The target was a putative Xre family DNA-binding protein from Rhodococcus: METAPTARDLAVELGKRIRIERVERGMAQLELVKRTGLADSTIRRIEKGTRDASASQLHTIAGVFGMPLSQLIARAEDSIERQRESQDQ

The starting binder was a nanobody, numbered here sequentially along its chain: EVQLAESGGGLVEPGGSLRLSCAASGRTSGIKVMGWGRQAPGKQRELVATITRLGFTIYVDSVKGRFTISRDNAKNTVYLQMNSLKPEDTAVYYCNAVYKDRYGNSQLSWGQGTQVTVSS

Folding the sequences together gives this model.
């Protein structure tokens, strides 16, 4: 029986989504570091899915992609829902 | 289109509590993310808290540990429990929702707002 997704699950998917959005724009991880002003280790941890990311940090990252944080979160959650549907079918 | 109606605002003393509610109506089946923002006089609207359909939450640092967002998906309603209120929390609080419209595009709606005033 599949368990309900956790905060850690969404943090992982947010990190994956951030990496996808960055790569689709042809942006190296260092470029995201430069544009956000966040530390290199912070960006690395966020893309790996750490729960340490602040709302401010995530908002800043979403802004680099030209979208509100709520839209970035929605895209990450869509990925979780599709994974769960695929596993059940 | 999604319409949002906030309630529960009011005047409260510092250290007090309030519970805000926001009911969504209209095309609610596409709602993905709901949350709260606030706007103090002369300032830009800022994020307060966000909750996803799956229950993940994000809070702005200034409210962590004091505010709790929750969601009743069956009622398409989101709540904000505000404890240990400070004068700095005085603002108009706006509910928001991210949803997919009938064409599949992501949209963001805001409510009309409810006033929260924290003063002695």
């Amino acid at each position: 029986m599949e368990t309900a997704p956790t905060a850690r699950d969404l943090a992982v998917e947010l990190g994956k989504r951030i990496r996808i959005e960055r790569v689709e724009r042809g942006m190296a991880q260092l470029e995201l570091v430069k544009r956000t002003g966040l530390a290199d280790s912070t960006i690395r941890r966020i893309e790996k899915g750490t729960r340490d990311a602040s709302a401010s940090q995530l908002h800043t990252i979403a802004g680099v992609f030209g979208m509100p944080l709520s839209q970035l979160i929605a895209r990450a959650e869509d990925s979780i829902e599709r994974q769960r549907e695929s596993q059940d079918q | 289109e999604v319409q949002l109606a906030e309630s529960g605002g009011g005047l409260v003393e510092p250290g007090g509590s309030l519970r805000l509610s926001c009911a969504a109506s209209g095309r609610t089946s596409g709602i993905k993310v709901m949350g709260w923002g606030r706007q103090a006089p002369g300032k830009q609207r800022e994020l307060v808290a966000t909750i996803t359909r799956l229950g993940f939450t994000i809070y702005v640092d200034s409210v962590k540990g004091r505010f709790t967002i929750s969601r009743d998906n069956a009622k398409n309603t989101v709540y904000l429990q505000m404890n240990s209120l400070k004068p700095e929390d005085t603002a108009v609080y706006y509910c928001n929702a991210v949803y997919k419209d009938r064409y599949g595009n992501s949209q963001l709606s805001w409510g009309q707002g409810t006033q929260v005033t924290v003063s002695s």

The target site was largely helical. It comprised the stretch from Pro68 to Glu81, which mixes nonpolar, polar and charged side chains, together with Ser54, Ala55, Leu58 and several residues near the N-terminus, including Pro5 and Leu10.

All structures and effects described here were computed, and none was measured experimentally. Each design was made by mutating the best binder so far, called the reference, and was compared with it. The first reference was the starting nanobody, which could not be placed on the target with confidence.

## Design 1: F56D and V98S

Binder Phe56 in CDR2 became aspartate and Val98 in CDR3 became serine; neither original residue had reliable contacts. The pair was predicted to weaken binding. The binding mode remained uncertain. Both mutations removed hydrophobic surface, a possible cost that could not be assigned to either one.

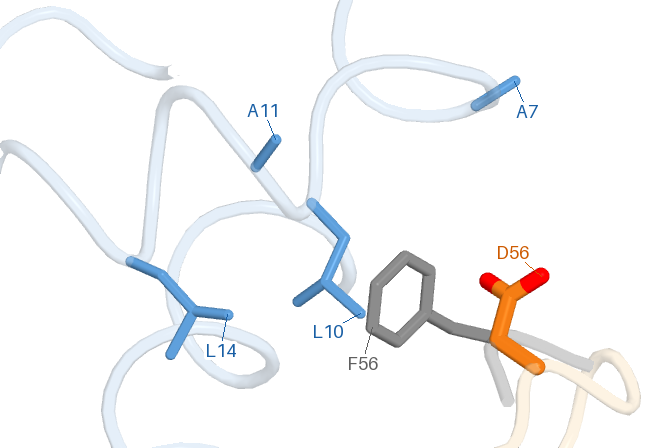
F56D near target Ala7, Leu10, Ala11 and Leu14, with the old side chain in gray, the new one in orange and target residues in blue. Here and below, any dashes link polar atoms that lie close in one sampled model; only those that persist from model to model count as bonds in the text.

## Design 2: V33Y and K100H

Tyrosine replaced binder Val33 in CDR1 and histidine replaced Lys100 in CDR3, both without known target partners. This design was predicted to bind worse. Its placement was also unreliable, so contacts offered no explanation.

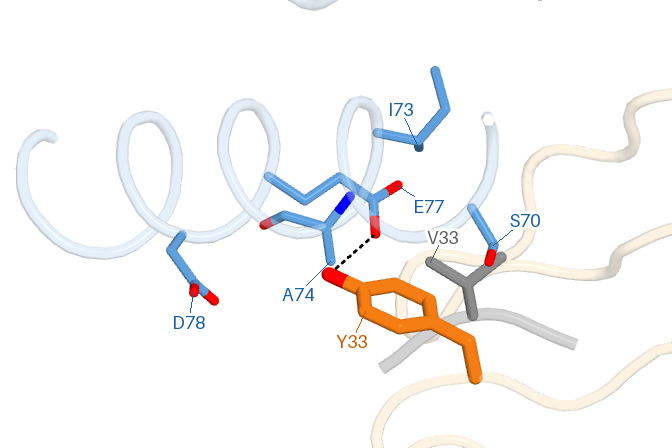
V33Y with target Ser70, Ile73, Ala74, Glu77 and Asp78.

## Design 3: V33A

Binder Val33, whose contacts were unresolved, was shortened to alanine. Predicted binding weakened, and no defined complex emerged. Unlike Design 2, this isolated position 33 and indicated a preference for valine over the smaller side chain.

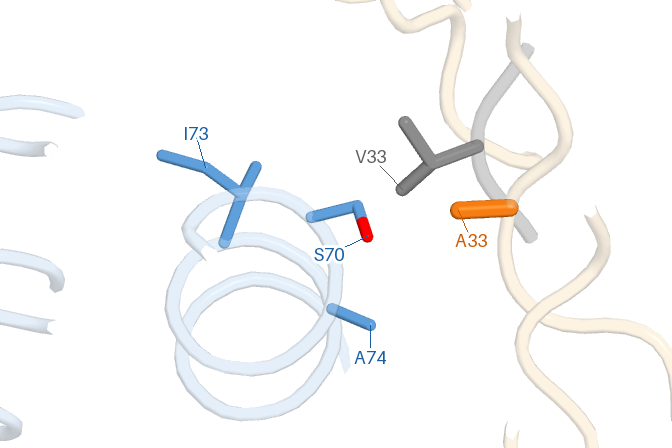
V33A beside target Ser70, Ile73 and Ala74.

## Design 4: L54I and Y59K

In CDR2, binder Leu54 became its isomer isoleucine and Tyr59 became lysine. Neither had an established place at the interface. Together the mutations were predicted to weaken binding. Without a dependable structure, the altered branching could not be separated from the added charge.

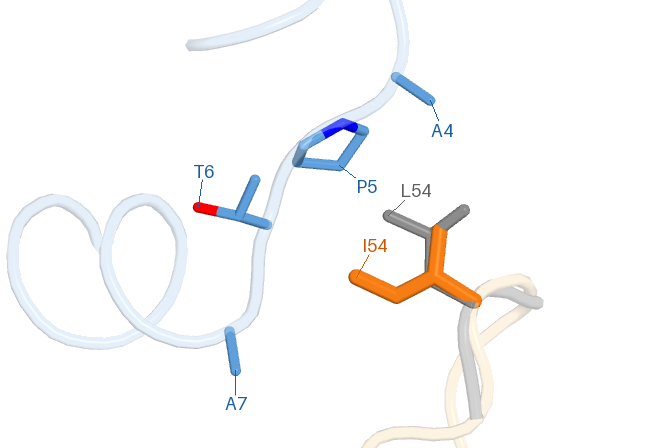
L54I near target Ala4, Pro5, Thr6 and Ala7, with the old binder laid onto the new pose.

## Design 5: I58G

Glycine replaced binder Ile58, a CDR2 residue with no assignable contacts. The design was predicted to bind worse, and its orientation stayed unresolved. Glycine removes the side chain and loosens the backbone, and either effect may have contributed.

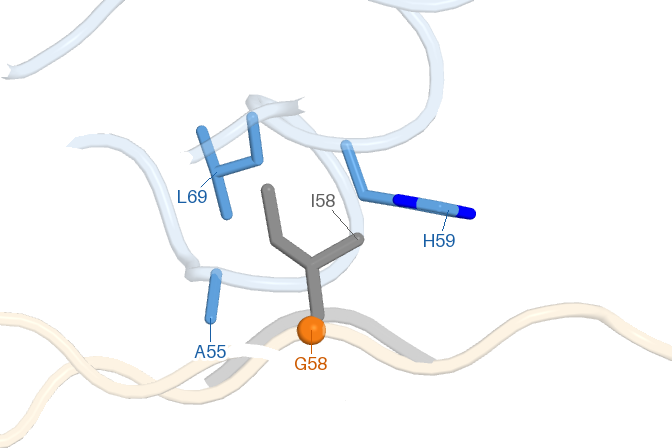
I58G near target Ala55, His59 and Leu69, with the old binder laid onto the new pose.

## Design 6: F56Y

Binder Phe56, still without defined partners, gained a hydroxyl group by mutation to tyrosine. Predicted binding was essentially unchanged, and the pose remained uncertain. Retaining the aromatic ring may have made the exchange tolerable, but the reference kept phenylalanine.

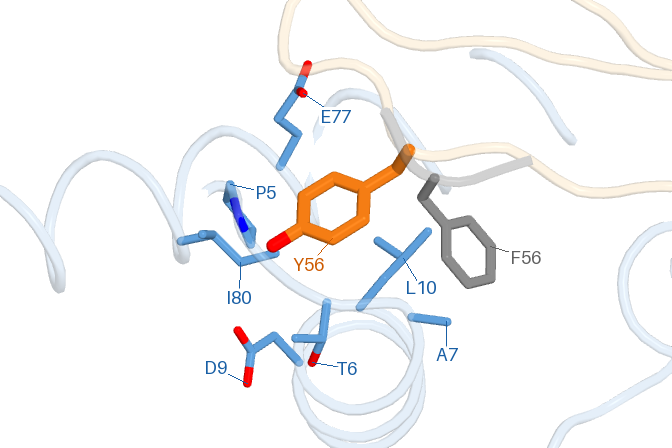
F56Y among target Pro5, Ala7, Leu10, Glu77 and Ile80.

## Design 7: L54R and I58F

Binder Leu54 became arginine and Ile58 became phenylalanine, enlarging two CDR2 residues whose contacts were unknown. Weaker binding was predicted. The nanobody again lacked a credible position on the target, leaving the cause open.

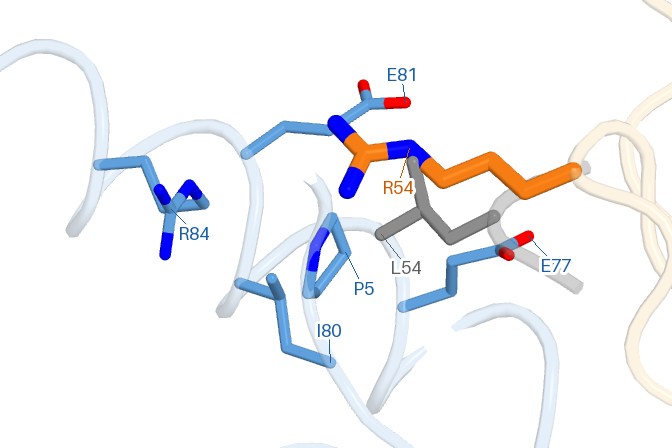
L54R with target Pro5, Glu77, Ile80, Glu81 and Arg84.

## Design 8: I58R

Arginine was introduced alone at binder Ile58, which had no settled contacts. The mutation was predicted to weaken binding and gave no trustworthy interface. With glycine and phenylalanine having appeared in unfavorable designs too, this position seemed to prefer a medium-sized aliphatic side chain.

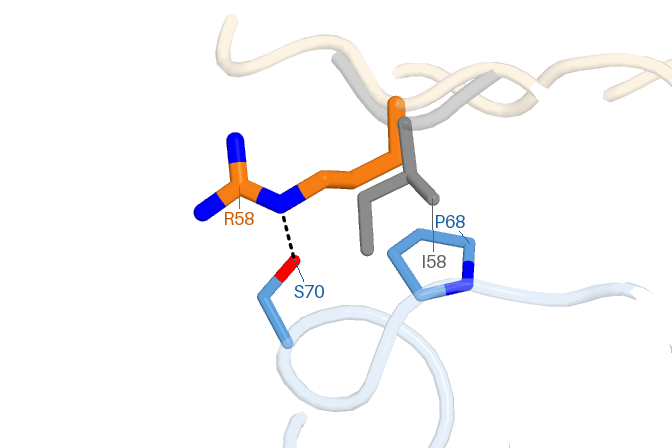
I58R near target Pro68 and Ser70, with the old binder laid onto the new pose.

## Design 9: V98L

Binder Val98 in CDR3, which had no established contacts, was lengthened to leucine. This single mutation was predicted to strengthen binding greatly, and the design became the reference.

The nanobody now adopted a well-defined pose, with Leu98 resting against target Ser70 and Gln71. Leucine is one carbon longer than valine and branches farther from the backbone, which probably let it reach the helix surface. Although both partners are polar, their carbon atoms can support close packing.

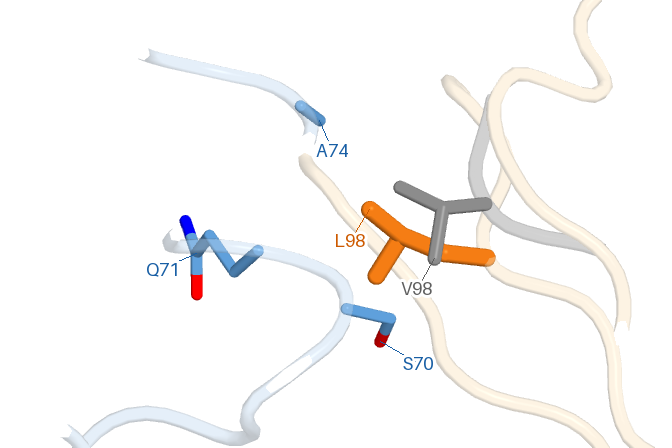
V98L facing target Ser70, Gln71 and Ala74.

## Design 10: T52F and L108M

Phenylalanine replaced binder Thr52 in CDR2, which lay against target Glu77 and hydrogen-bonded to it. Methionine replaced Leu108 in CDR3, which contacted target Pro68. The design was predicted to bind worse.

The pose shifted, placing Phe52 on target Ser70 and Ile73 and leaving Met108 without a persistent partner. Binder Arg53 gained a backbone hydrogen bond to target Glu77, while binder Leu54 and Phe56 reached target Ile80 and Leu14, respectively. However, binder Lys32 lost its salt bridge to target Asp78, and binder Val33 left target Ser70 and Ala74. The new contacts apparently did not compensate for those lost.

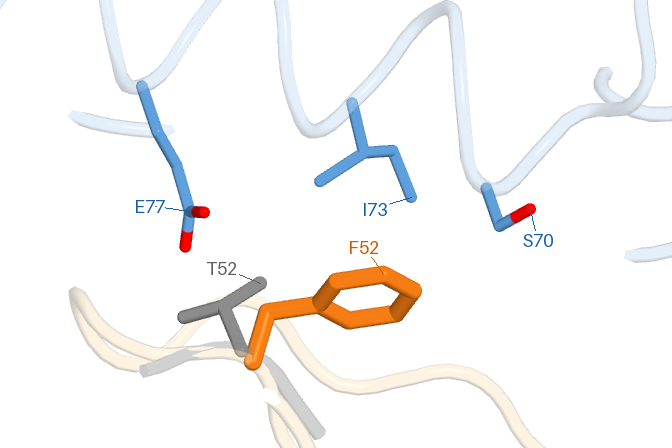
T52F with target Ser70, Ile73 and Glu77.

## Design 11: T52N and L98I

Binder Thr52, the hydrogen-bond partner of target Glu77, became asparagine. Binder Leu98, on target Ser70 and Gln71, became isoleucine. Predicted binding fell sharply, and the defined pose disappeared.

Isoleucine branches next to the backbone, like the original valine, and may have fitted poorly for that reason. Asparagine could equally have disrupted the hydrogen-bond geometry; the design did not distinguish these possibilities.

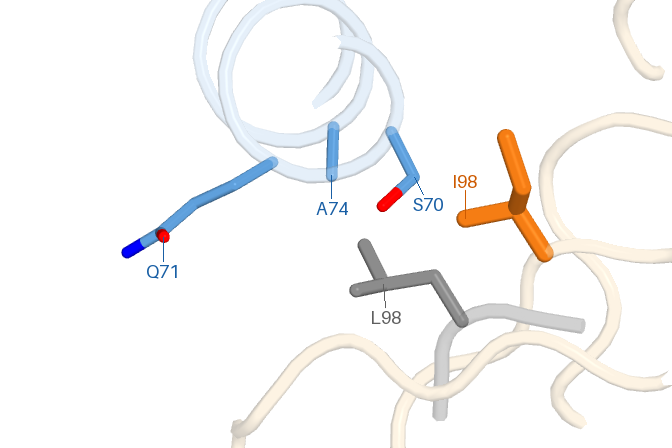
L98I beside target Ser70, Gln71 and Ala74.

## Design 12: T50L and I58V

In CDR2, binder Thr50, which only grazed target Ile73, became leucine. Binder Ile58, which contacted target Ala55 and Ile73, became valine. The pair was predicted to strengthen binding, and both mutations entered the reference.

Leu50 packed against target Leu69 and Ser70, while Val58 retained Ala55 but no longer reached Ile73. Replacing a short polar residue with leucine plausibly covered more of this nonpolar patch, although neither mutation was tested alone.

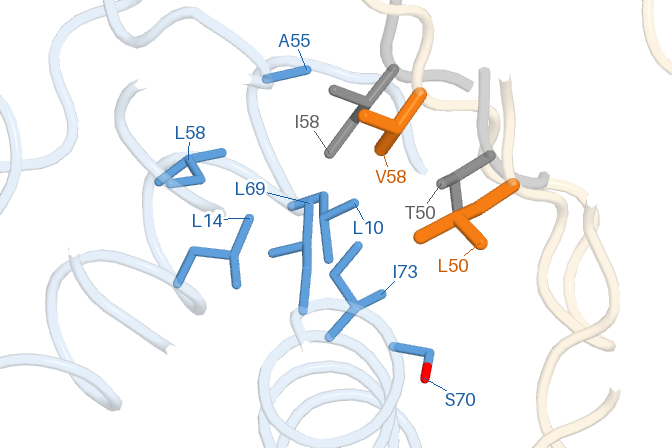
T50L and I58V with target Ala55, Leu58, Leu69, Ser70 and Ile73.

## Design 13: L54G

Binder Leu54, whose side chain lay along target Glu77, was reduced to glycine. The design was predicted to bind worse.

Gly54 made a backbone hydrogen bond to target Glu77, and binder Ser106 settled against target Gln71. These gains evidently did not offset the loss of leucine, which had probably covered the aliphatic part of the glutamate. Greater loop flexibility may have added to the cost.

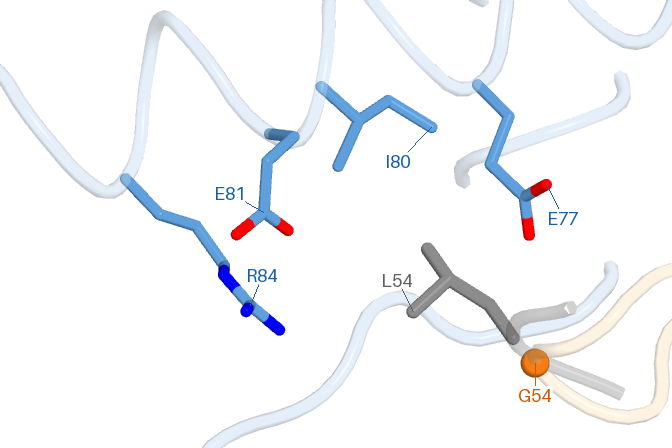
L54G near target Glu77, Ile80, Glu81 and Arg84.

## Design 14: L50G and L54D

Glycine replaced binder Leu50, which sat on target Leu69 and Ser70, and aspartate replaced binder Leu54, which sat on target Glu77. Much weaker binding was predicted, and the nanobody could no longer be placed reliably.

The mutations removed hydrophobic packing at both positions and probably brought a negative charge close to target Glu77 and Glu81. Their individual shares were unknown.

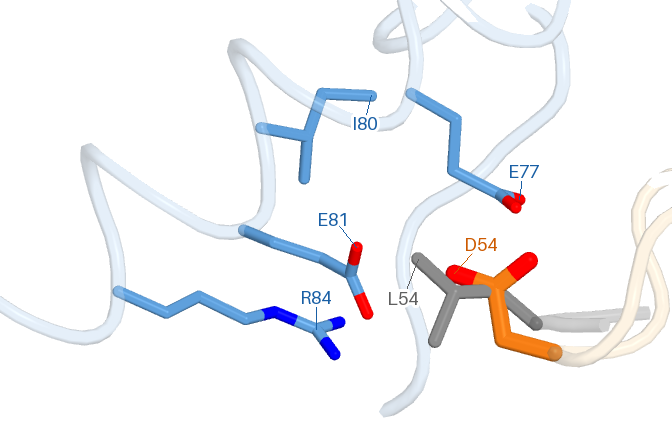
L54D near target Glu77, Ile80, Glu81 and Arg84, with the variant laid onto the earlier design's pose.

## Design 15: T52R and R53L

Binder Thr52, hydrogen-bonded to target Glu77, became arginine, while neighboring Arg53, in marginal contact with that glutamate, became leucine. The combination was predicted to weaken binding severely and left no convincing pose.

Moving the positive charge along CDR2 thus brought no benefit despite the acidic surface. Arginine may have been too long for the space threonine occupied, though loss of Arg53 could also have mattered.

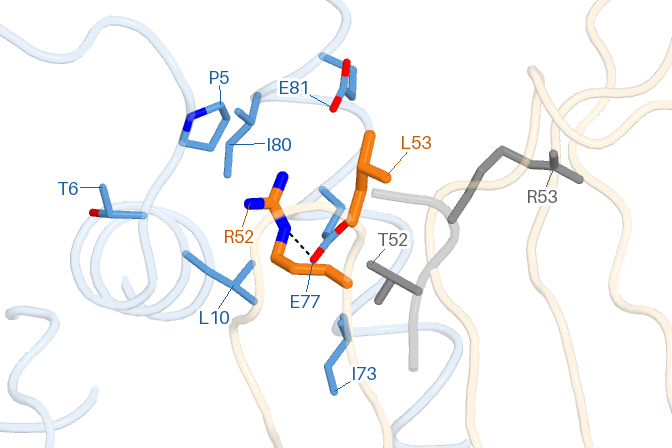
T52R and R53L with target Pro5, Leu10, Ile73, Glu77, Ile80 and Glu81.

## Design 16: L98R

Binder Leu98, packed against target Ser70 and Gln71, was mutated to arginine. The design was predicted to bind far worse, and its binding mode became uncertain.

A long, charged side chain was probably hard to accommodate against these uncharged residues. Since valine had also been much inferior, the position appeared to depend on both the shape and the nonpolar character of leucine.

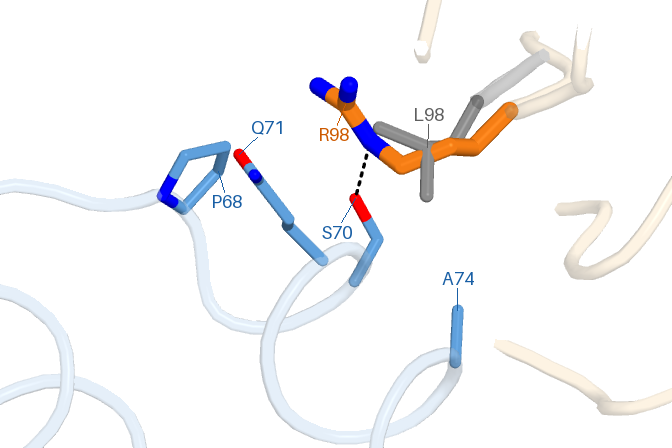
L98R with target Pro68, Ser70, Gln71 and Ala74.

## Design 17: L50Y

Tyrosine replaced binder Leu50, which contacted target Leu69 and Ser70. The mutation was predicted to weaken binding.

Tyr50 kept the same partners, and binder Leu47 gained a contact with target His59, so the contacts alone did not explain the decline. The rigid ring and its hydroxyl may have fitted the patch less well than leucine.

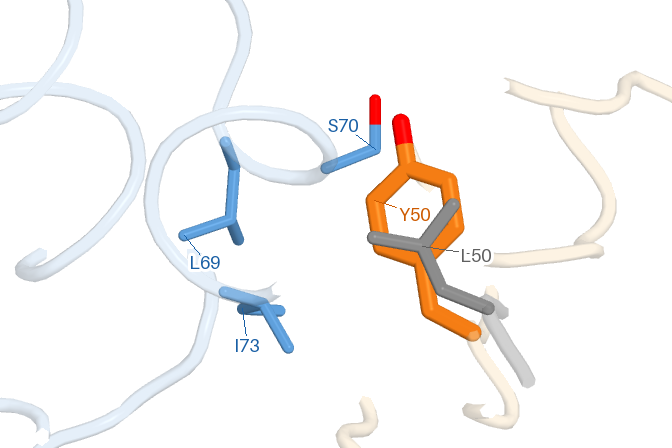
L50Y against target Leu69, Ser70 and Ile73.

## Design 18: V58L and S106Y

Binder Val58, in contact with target Ala55, became leucine. Binder Ser106 in CDR3, which only brushed target Gln71, became tyrosine. This design was predicted to bind better and became the reference.

Binder Leu58 remained on target Ala55, while Tyr106 extended across target Gln71, Ala74 and Arg75. Binder Leu50 exchanged its contact with target Ser70 for one with Ile73. The aromatic ring's broad coverage of the helix offered a plausible explanation, but the adjustments in CDR2 may also have contributed.

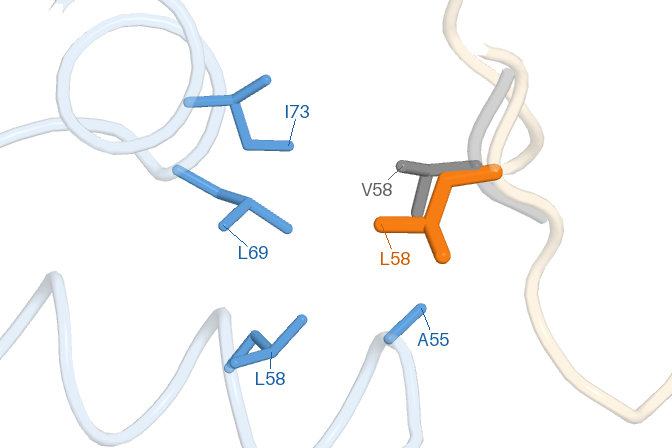
V58L with target Ala55, Leu58, Leu69 and Ile73.

## Design 19: R53H and Y106H

Histidine replaced both binder Arg53, which by now formed a salt bridge with target Glu81, and binder Tyr106, which covered target Gln71, Ala74 and Arg75. Predicted binding stayed about the same, and the reference was retained.

His53 hydrogen-bonded to target Glu81, and His106 contacted only target Gln71. Binder Lys32 formed a new salt bridge with Glu81, which may have compensated for the lost arginine and the reduced packing.

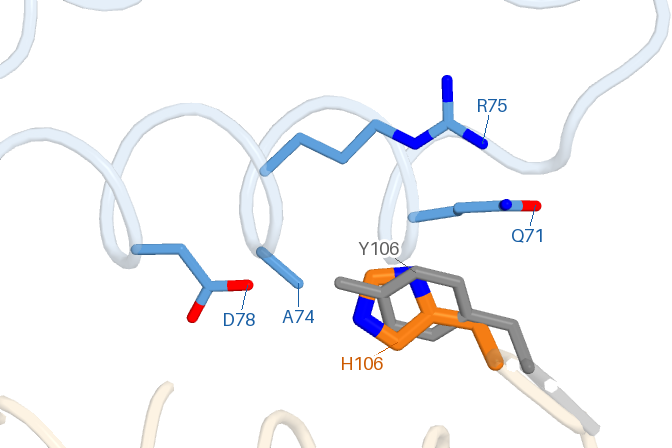
Y106H beside target Gln71, Ala74, Arg75 and Asp78.

## The resulting binder

Design 18 was the best overall, carrying T50L, I58L, V98L and S106Y relative to the start: EVQLAESGGGLVEPGGSLRLSCAASGRTSGIKVMGWGRQAPGKQRELVALITRLGFTLYVDSVKGRFTISRDNAKNTVYLQMNSLKPEDTAVYYCNALYKDRYGNYQLSWGQGTQVTVSS

It was predicted to bind far better than the starting nanobody, and its interface was modelled with confidence.

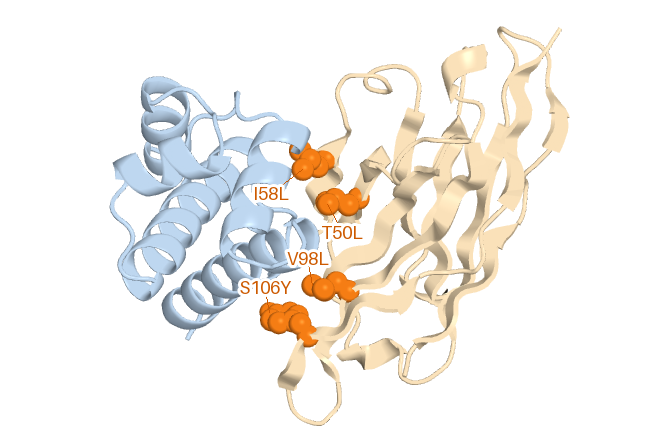
The whole final complex, with the target in pale blue, the binder in pale orange and side chains that differ from the start as orange spheres.

## What the predictions favored

The predictions favored close, mostly nonpolar packing along the target helix from Leu69 to Glu81. The clearest preference was for leucine at binder position 98, against target Ser70 and Gln71, where valine and arginine were each far inferior. Medium-sized aliphatic residues also suited binder position 50, on target Leu69 and Ile73, and position 58, on target Ala55. Binder Leu54 covered target Pro5, Glu77 and Glu81, while the aromatic Phe56 met target Pro5 and Leu10.

Further packing came from binder Val33 on target Ser70, Lys32 on target Ala74 and Leu108 on target Pro68. Binder Tyr106 spanned target Gln71, Ala74 and Arg75, although histidine was tolerated there alongside R53H.

The favored polar contacts centered on the target's glutamates. Binder Thr52 and the backbone of Leu54 hydrogen-bonded to Glu77, and every design that replaced Thr52 was predicted to bind worse, though each carried a second mutation. Glu81 paired with a positive binder residue, either Arg53 or Lys32.

The predictions argued against shrinking binder positions 33, 54 or 58 to alanine or glycine, placing tyrosine at 50, or introducing arginine at 58 or 98. With less certainty, because they were tested only in combination, they also disfavored bulky residues at 52 and acidic residues at 54 or 56.